# A nanobody against Exoribonuclease II

The target was Exoribonuclease II from an unclassified Synechococcus, possibly a single domain of it.

Target sequence: MREGLTIAREDQRHWQQVWFERHQSHQWPVDFLRWLRPQDRLGLVRLDELAMDVAAECPAGSLPGDALLLRVDQVDSQCDQLRLLALAR

Starting nanobody, numbered sequentially like the target: EVQLQASGGGLVQAGGSLRLSCAASRSISGLAQMGWYRQAPGKQRELVASITSSGSTYYPDSVKGRFAISRDNAENTVYLQMNSLKPEDTAVYYCNTLTYRAEDFWGQGTQVTVSS

A model of the two together, with the target as the first chain:
């Protein structure tokens, strides 16, 4: 049943992108966890509402535990596009 | 899972140019960042170029002005244009990606050798 598992994973990824697409105007409280690519200002943030950790552009100087607001900067589920931005509160 | 295939390496004279390609197994428009790293014998792997989904780029001073990263979303490929090559640029070059789910995937390396 490898094909069934692969399809289910792709559906979950698509559902998540559709969810972000439907909530583009929302801002979510997130916690800054750590830098992933500091030179690109990409950090790991915890989005409790969806029980997931995501990569997002974060403010320079962010420290573990900082509270940020996550928003969708760009999303197109048909083009497999998602860009997330975390802002200082 | 993202599979990456790097190609375009080879032997080139100092002052010459090469263009590396990194083809991805799925859409690169959904990736948070792609990057090129290199590792010379006896040295640690180092970042030489990165590009984010927004198009922002980064280069360390050792290659700034000589290397240029770009992407082609339609071809699911990221390129590294390397100009004014020096013998110290000799290394195995790896491409890498970071997904918005913070998943980190690496390609196989491609050898670049710059002779004097």
């Amino acid at each position: 049943m490898r094909e069934g598992l692969t399809i289910a994973r792709e559906d979950q990824r698509h559902w998540q992108q559709v969810w972000f697409e439907r909530h583009q105007s929302h801002q979510w409280p997130v916690d800054f966890l750590r830098w992933l690519r500091p030179q690109d200002r990409l950090g790991l943030v915890r989005l409790d509402e969806l029980a997931m950790d995501v990569a997002a552009e974060c403010p320079a100087g962010s420290l573990p535990g900082d509270a940020l607001l996550l928003r969708v900067d760009q999303v197109d589920s048909q083009c497999d596009q998602l860009r997330l931005l975390a802002l200082a509160r | 899972e993202v599979q990456l295939q790097a190609s375009g390496g080879g032997l080139v004279q100092a002052g010459g140019s090469l263009r590396l390609s990194c083809a991805a197994s799925r859409s690169i428009s959904g990736l948070a960042q792609m990057g090129w790293y290199r590792q010379a014998p006896g040295k640690q792997r180092e970042l030489v170029a990165s590009i984010t989904s927004s198009g922002s780029t980064y280069y360390p001073d050792s290659v700034k002005g000589r290397f240029a990263i770009s992407r082609d979303n339609a071809e699911n490929t990221v390129y590294l244009q390397m100009n004014s090559l020096k013998p110290e640029d000799t290394a195995v070059y790896y491409c890498n990606t970071l997904t918005y789910r913070a998943e980190d995937f690496w390609g196989q390396g491609t050898q670049v050798t710059v002779s004097s």

All structures and effects on binding described here were computed, not measured.

## Contacts from CDR3 and CDR2

The first candidate carried Y100P in the binder's CDR3, where Tyr100 packed on the target's Leu82 and made a backbone hydrogen bond with Ala55. The mutation was predicted to diminish binding sharply, and no reliable pose emerged. Proline lacks both an aromatic ring and a backbone NH, so it may have undone both interactions.

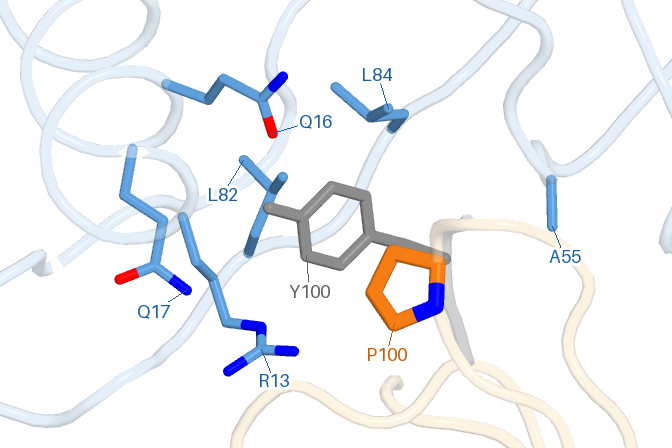
Y100P overlaid on the earlier pose near Ala55 and Leu82, with the old side chain gray, the new one orange and target residues blue. Throughout, dashed lines are the polar contacts of just the one model drawn; a bond that most other predictions lack is treated as absent in the text.

Y58K replaced a CDR2 tyrosine that lay against the target's Gln39. The modelled interface deteriorated severely, leaving the binder's placement uncertain. A flexible, charged lysine was probably a poor substitute for a flat ring.

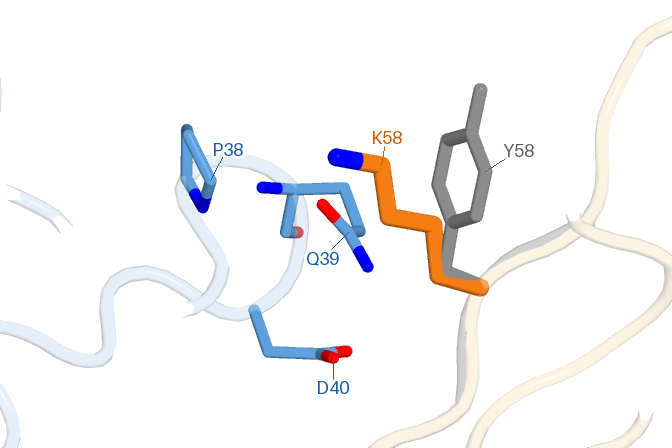
Y58K overlaid on the earlier pose beside target Pro38, Gln39 and Asp40.

Y100W exchanged the tyrosine touching target Ala55 and Leu82 for tryptophan. This was predicted to boost binding, and the candidate replaced the starting design as the reference. Trp100 kept both contacts and also reached the target's Gln16, Gln17, Phe20, Met52 and Val54, suggesting that the larger ring filled a partly hydrophobic site more fully. Binder Arg26 also gained a salt bridge to target Asp80.

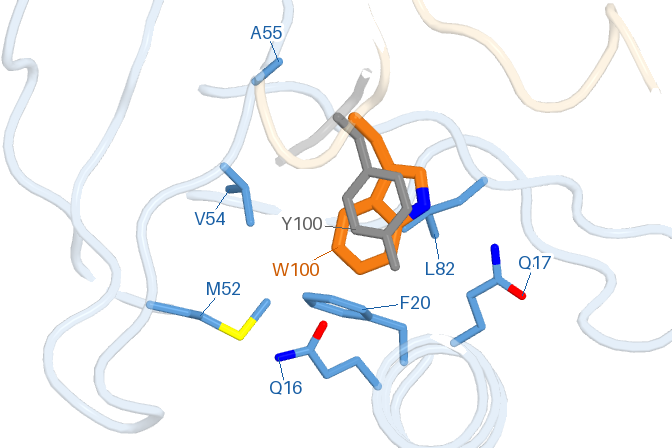
Y100W among target Gln16, Gln17, Phe20, Met52, Val54, Ala55 and Leu82.

Next door, R101W replaced an arginine that rested on the target's Arg13 and hydrogen-bonded to Gln16. The modelled interface improved, and the mutation joined the reference. Trp101 preserved that bond and packed on Arg13, Gln16, Gln17 and Leu82, while binder Glu103 gained a salt bridge to Arg13. Broader packing and one less positive charge beside the target's arginine were both plausible causes.

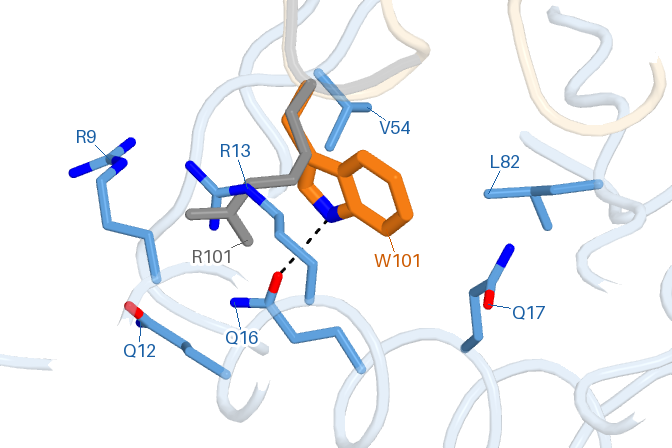
R101W with target Arg13, Gln16, Gln17 and Leu82.

L98V shortened a CDR3 leucine touching the target's Leu36, Arg37 and Leu42. Predicted binding was essentially unchanged, so the reference kept leucine. Valine lost Leu36 but held the other contacts, and a smaller hydrophobic side chain apparently sufficed.

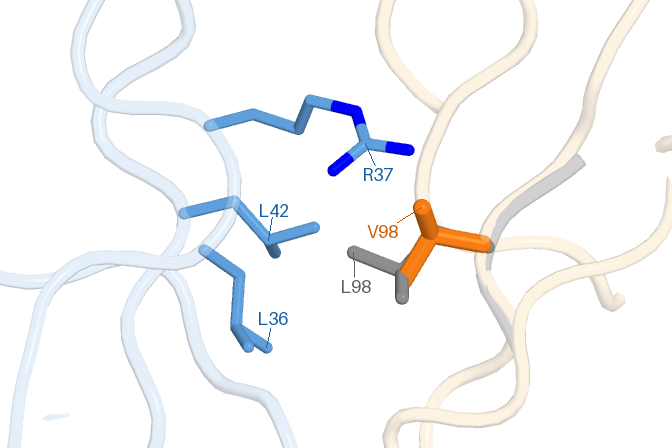
L98V beside target Leu36, Arg37 and Leu42.

D104E lengthened the CDR3 acid that formed a salt bridge with target Arg37. The modelled interface held steady, and the mutation was set aside. Glutamate made the same bridge, implying that charge mattered more than reach.

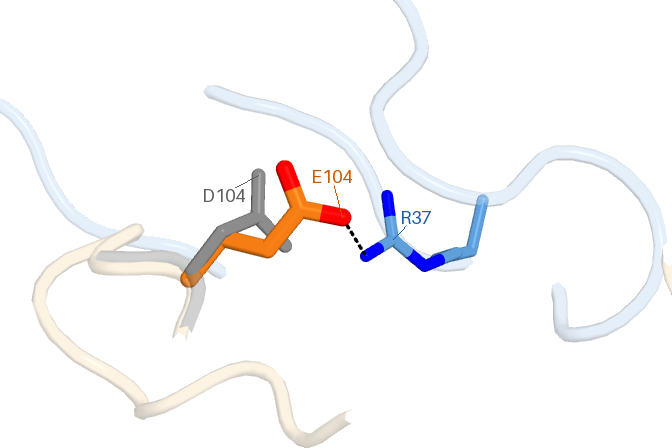
D104E opposite target Arg37.

## CDR1 and the surrounding loops

The next candidate combined S29L/G30S/T52A/D104E. In CDR1, Ser29 only grazed target residues 79 to 82, and Gly30 shared a backbone hydrogen bond with Asp80. Thr52 in CDR2 lay on target Asp40, and Asp104 paired with Arg37. Together the mutations were predicted to boost binding, and all entered the reference.

Leu29 packed on the target's Gln81 and bonded backbone to backbone with Leu82. Ser30 packed on Asp80, to which binder Ser27 gained hydrogen bonds, while Ala52 and Glu104 kept their predecessors' partners. A better seating of CDR1 could explain the gain, although no single mutation could be credited.

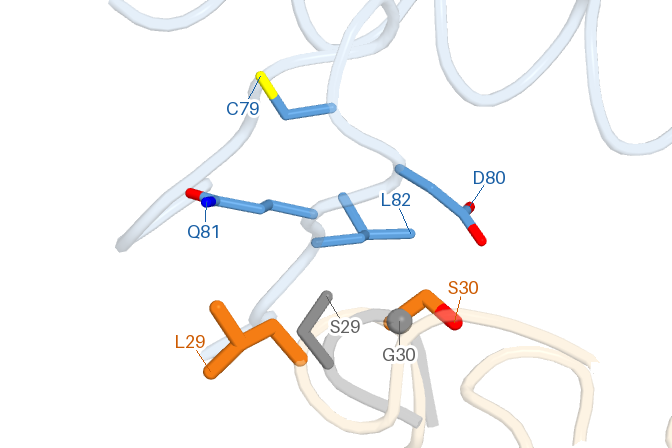
S29L/G30S along target Cys79, Asp80, Gln81 and Leu82.

A102Q enlarged a CDR3 alanine that skimmed the target's Leu36, Leu44 and Ala55. Predicted binding hardly moved, and the reference stood. Glutamine packed on Leu44, so there seemed to be room here but little reward for filling it.

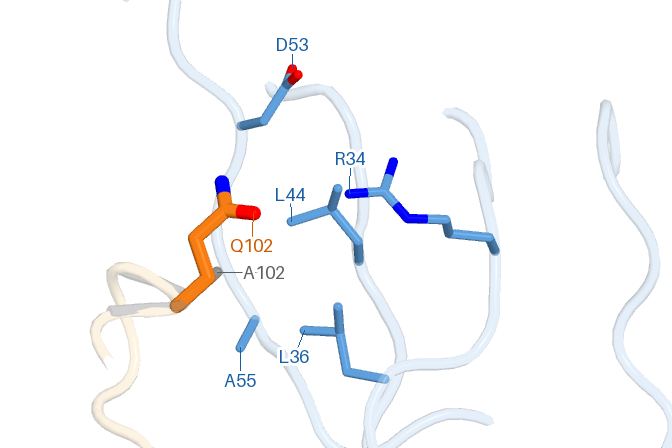
A102Q near target Leu36, Leu44 and Ala55.

R26Y/L29F/N96Q/E104D altered the binder's salt bridge to target Asp80, its leucine on Gln81 and Leu82, and the asparagine and glutamate holding Arg37. The modelled interface deteriorated badly, with no dependable pose. Aspartate had served equally well at 104 before, so suspicion fell on the bulky CDR1 rings or the longer amide at 96.

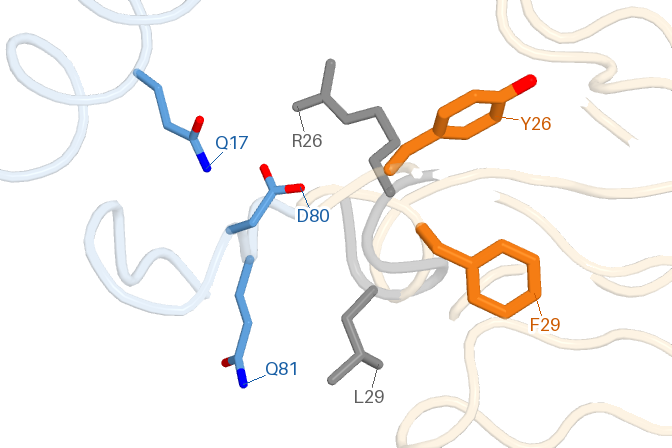
R26Y/L29F overlaid on the earlier pose near target Gln17, Asp80 and Gln81.

W101G removed the ring that packed on target Arg13, Gln16 and Leu82 and hydrogen-bonded to Gln16. It was predicted to diminish binding greatly. Glycine merely brushed the target's Asp53, and binder Arg26 moved close to the like-charged Arg13. Lost packing and a floppier loop probably both contributed.

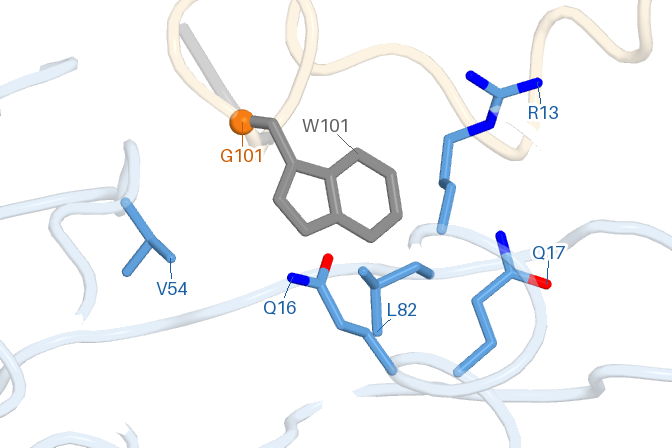
W101G with target Arg13, Gln16, Gln17 and Leu82.

S27G/L29R/A32T/N96D changed binder residues that touched, respectively, the target's Asp80, Gln81 and Leu82, Leu42, and Arg37. The modelled interface deteriorated markedly. Arg29 and Asp96 formed salt bridges with Asp80 and Arg37, and Thr32 stayed on Leu42. However, Gly27 let go of Asp80, binder Arg26 lost its bridge, and the backbone bond to Leu82 vanished. The new charge pairs apparently could not offset a rearranged CDR1.

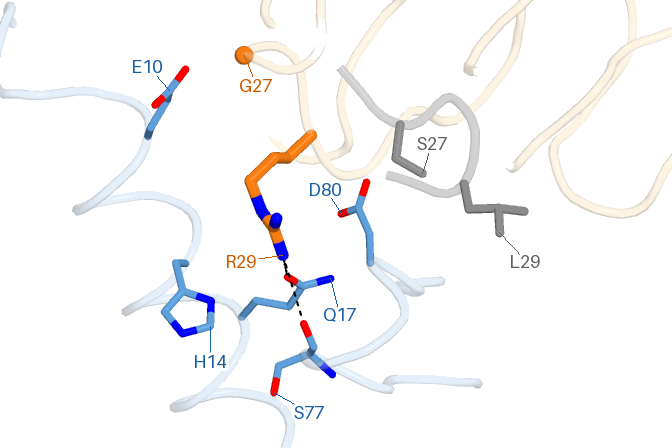
S27G/L29R near target Glu10, Gln17 and Asp80, with the old binder overlaid on the new pose.

In R26S/S30N/L98D/A102R, the outgoing Arg26 and Ser30 contacted target Asp80, Leu98 covered Leu36, Arg37 and Leu42, and Ala102 made only glancing contact. Predicted binding diminished steeply, and the binder could not be placed reliably. Burying an acid against leucines was one possible cost and losing the Asp80 salt bridge another, but the candidate did not separate them.

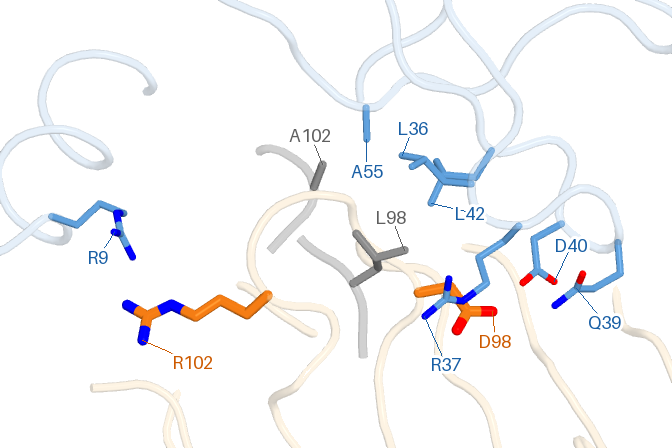
L98D/A102R overlaid on the earlier pose near target Leu36, Arg37, Leu42 and Ala55.

S27M/S30Q/S50N/A52V enlarged the binder's serines against target Asp80, along with the serine hydrogen-bonded to Asp40 and the alanine packed there. The modelled interface deteriorated drastically and gave no trustworthy pose. Larger side chains may have crowded these acidic residues, though the culprit remained unknown.

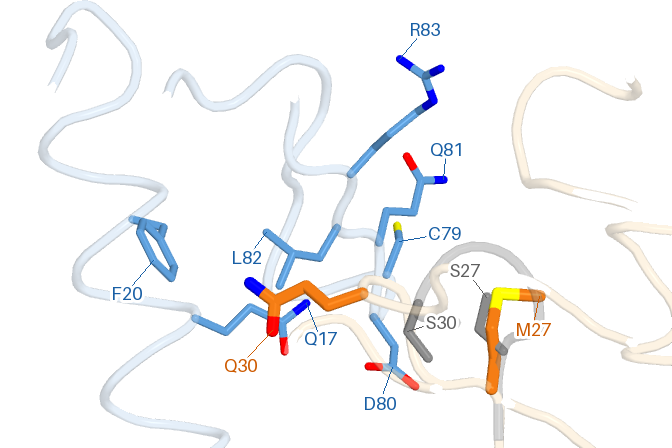
S27M/S30Q overlaid on the earlier pose near target Cys79, Asp80 and Gln81.

R26W/S27D/I51V/S53G replaced the binder's arginine and serine bonded to target Asp80, an isoleucine just grazing Asp40, and a serine hydrogen-bonded to Arg83. The set was predicted to diminish binding substantially. Trp26 only brushed the target's Arg13, the other new residues made no lasting contact, and binder Leu29 lost its bond to Leu82. Removing a positive charge and adding a negative one near Asp80 plausibly dislodged CDR1.

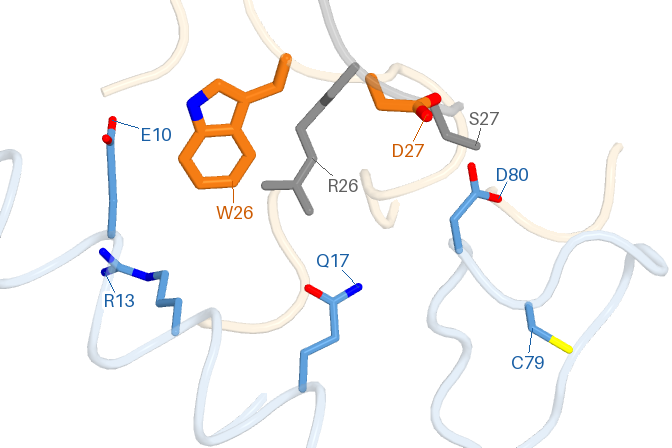
R26W/S27D near target Glu10, Arg13 and Asp80.

## Around the target's Gln16, Gln81 and Ala55

W101Y put a smaller ring in place of the tryptophan on target Arg13, Gln16 and Leu82. The modelled interface was about as good as before, and the reference kept tryptophan. Tyrosine retained that packing and added Met52, but lacked the hydrogen bond to Gln16. Set beside arginine and glycine, this suggested that an aromatic face mattered more than the bond.

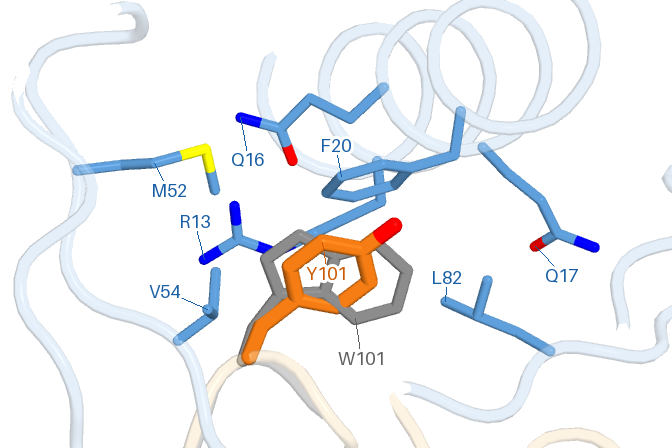
W101Y with target Arg13, Gln16, Met52 and Leu82.

L29F/S30Q/S50T/E104D changed the CDR1 pair lying along target Asp80, Gln81 and Leu82, plus the binder's partners for Asp40 and Arg37. Predicted binding diminished heavily. Thr50 and Asp104 preserved their bonds and Gln30 reached Gln81, but Phe29 made only faint contact, and binder Arg26 and Ser27 lost their bonds to Asp80. Extra bulk in CDR1 was the likeliest cause.

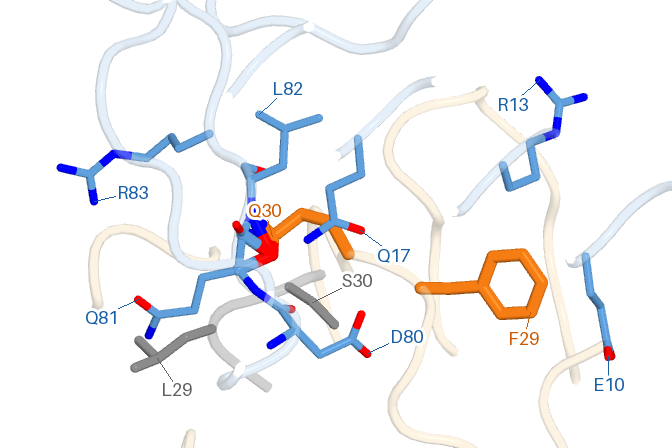
L29F/S30Q near target Gln17, Asp80, Gln81 and Leu82.

L29P altered only the leucine that packed on target Gln81 and bonded to the Leu82 backbone. The modelled interface deteriorated. Proline still touched Gln81 but lost the hydrogen bond, probably because it has no NH to donate.

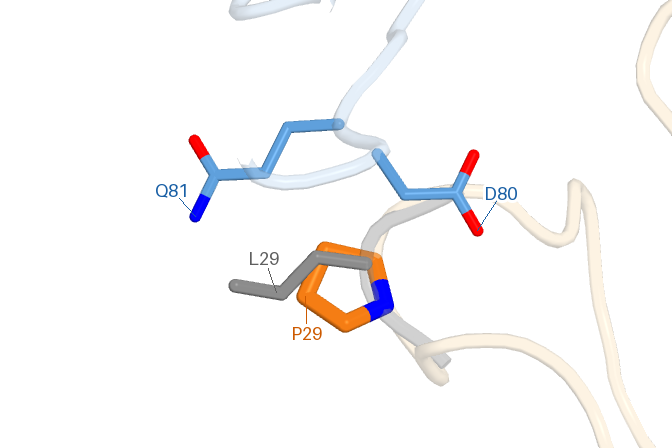
L29P beside target Asp80 and Gln81.

A102G removed the methyl group that skimmed the target's Leu36, Leu44 and Ala55. This was predicted to diminish binding. Glycine still grazed Leu36 and Ala55, so the contacts explained little, and added flexibility in CDR3 may have been responsible.

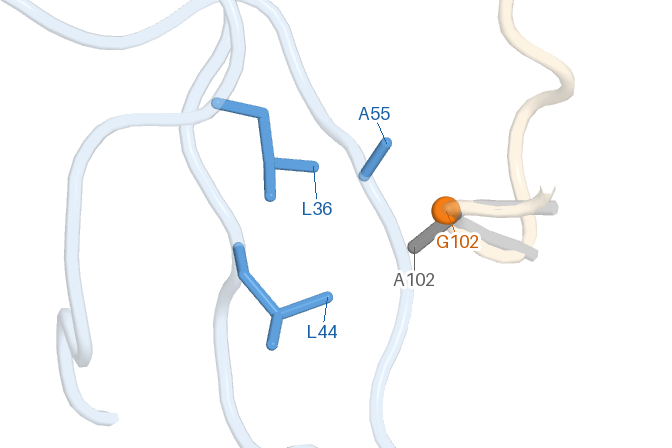
A102G near target Leu36, Leu44 and Ala55.

## The interface as a whole

The best design carried S29L/G30S/T52A/Y100W/R101W/D104E. Its modelled interface was confidently placed and greatly improved over the start.

Final nanobody: EVQLQASGGGLVQAGGSLRLSCAASRSILSLAQMGWYRQAPGKQRELVASIASSGSTYYPDSVKGRFAISRDNAENTVYLQMNSLKPEDTAVYYCNTLTWWAEEFWGQGTQVTVSS

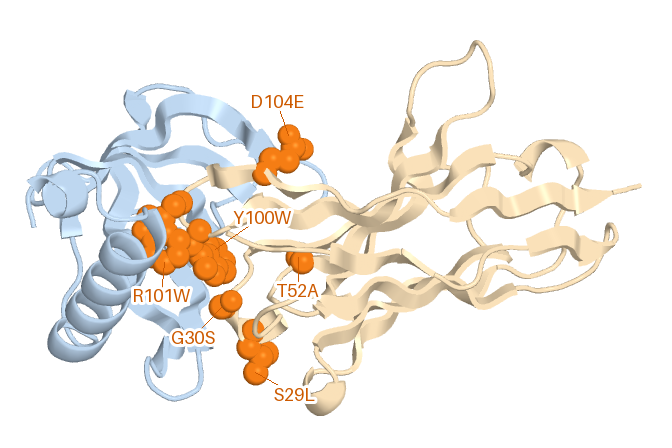
The whole final complex, with the target pale blue, the binder pale orange and side chains that differ from the start as orange spheres.

The predictions favored aromatic residues in CDR3. Tryptophan suited binder position 100, where it finally lay against the target's Leu42, Ala56 and residues 82 to 84 and kept the backbone bond to Ala55. Tryptophan or tyrosine suited 101, against Arg13, Gln16 and Leu82. Around them, the models accepted leucine or valine at 98, alanine or glutamine at 102, and either acid at 104 to meet target Arg37.

In CDR1, the favored arrangement was Arg26, Ser27 and Ser30 around target Asp80, with Leu29 bonding to the Leu82 backbone, though most of this evidence came from combined mutations. In CDR2, it was Tyr58 on target Gln39, with small residues facing Asp40.

The predictions argued against proline at binder positions 29 and 100, glycine at 101 and 102, and lysine at 58. Less certainly, they also disfavored bulkier CDR1 side chains and the loss of the salt bridge to Asp80.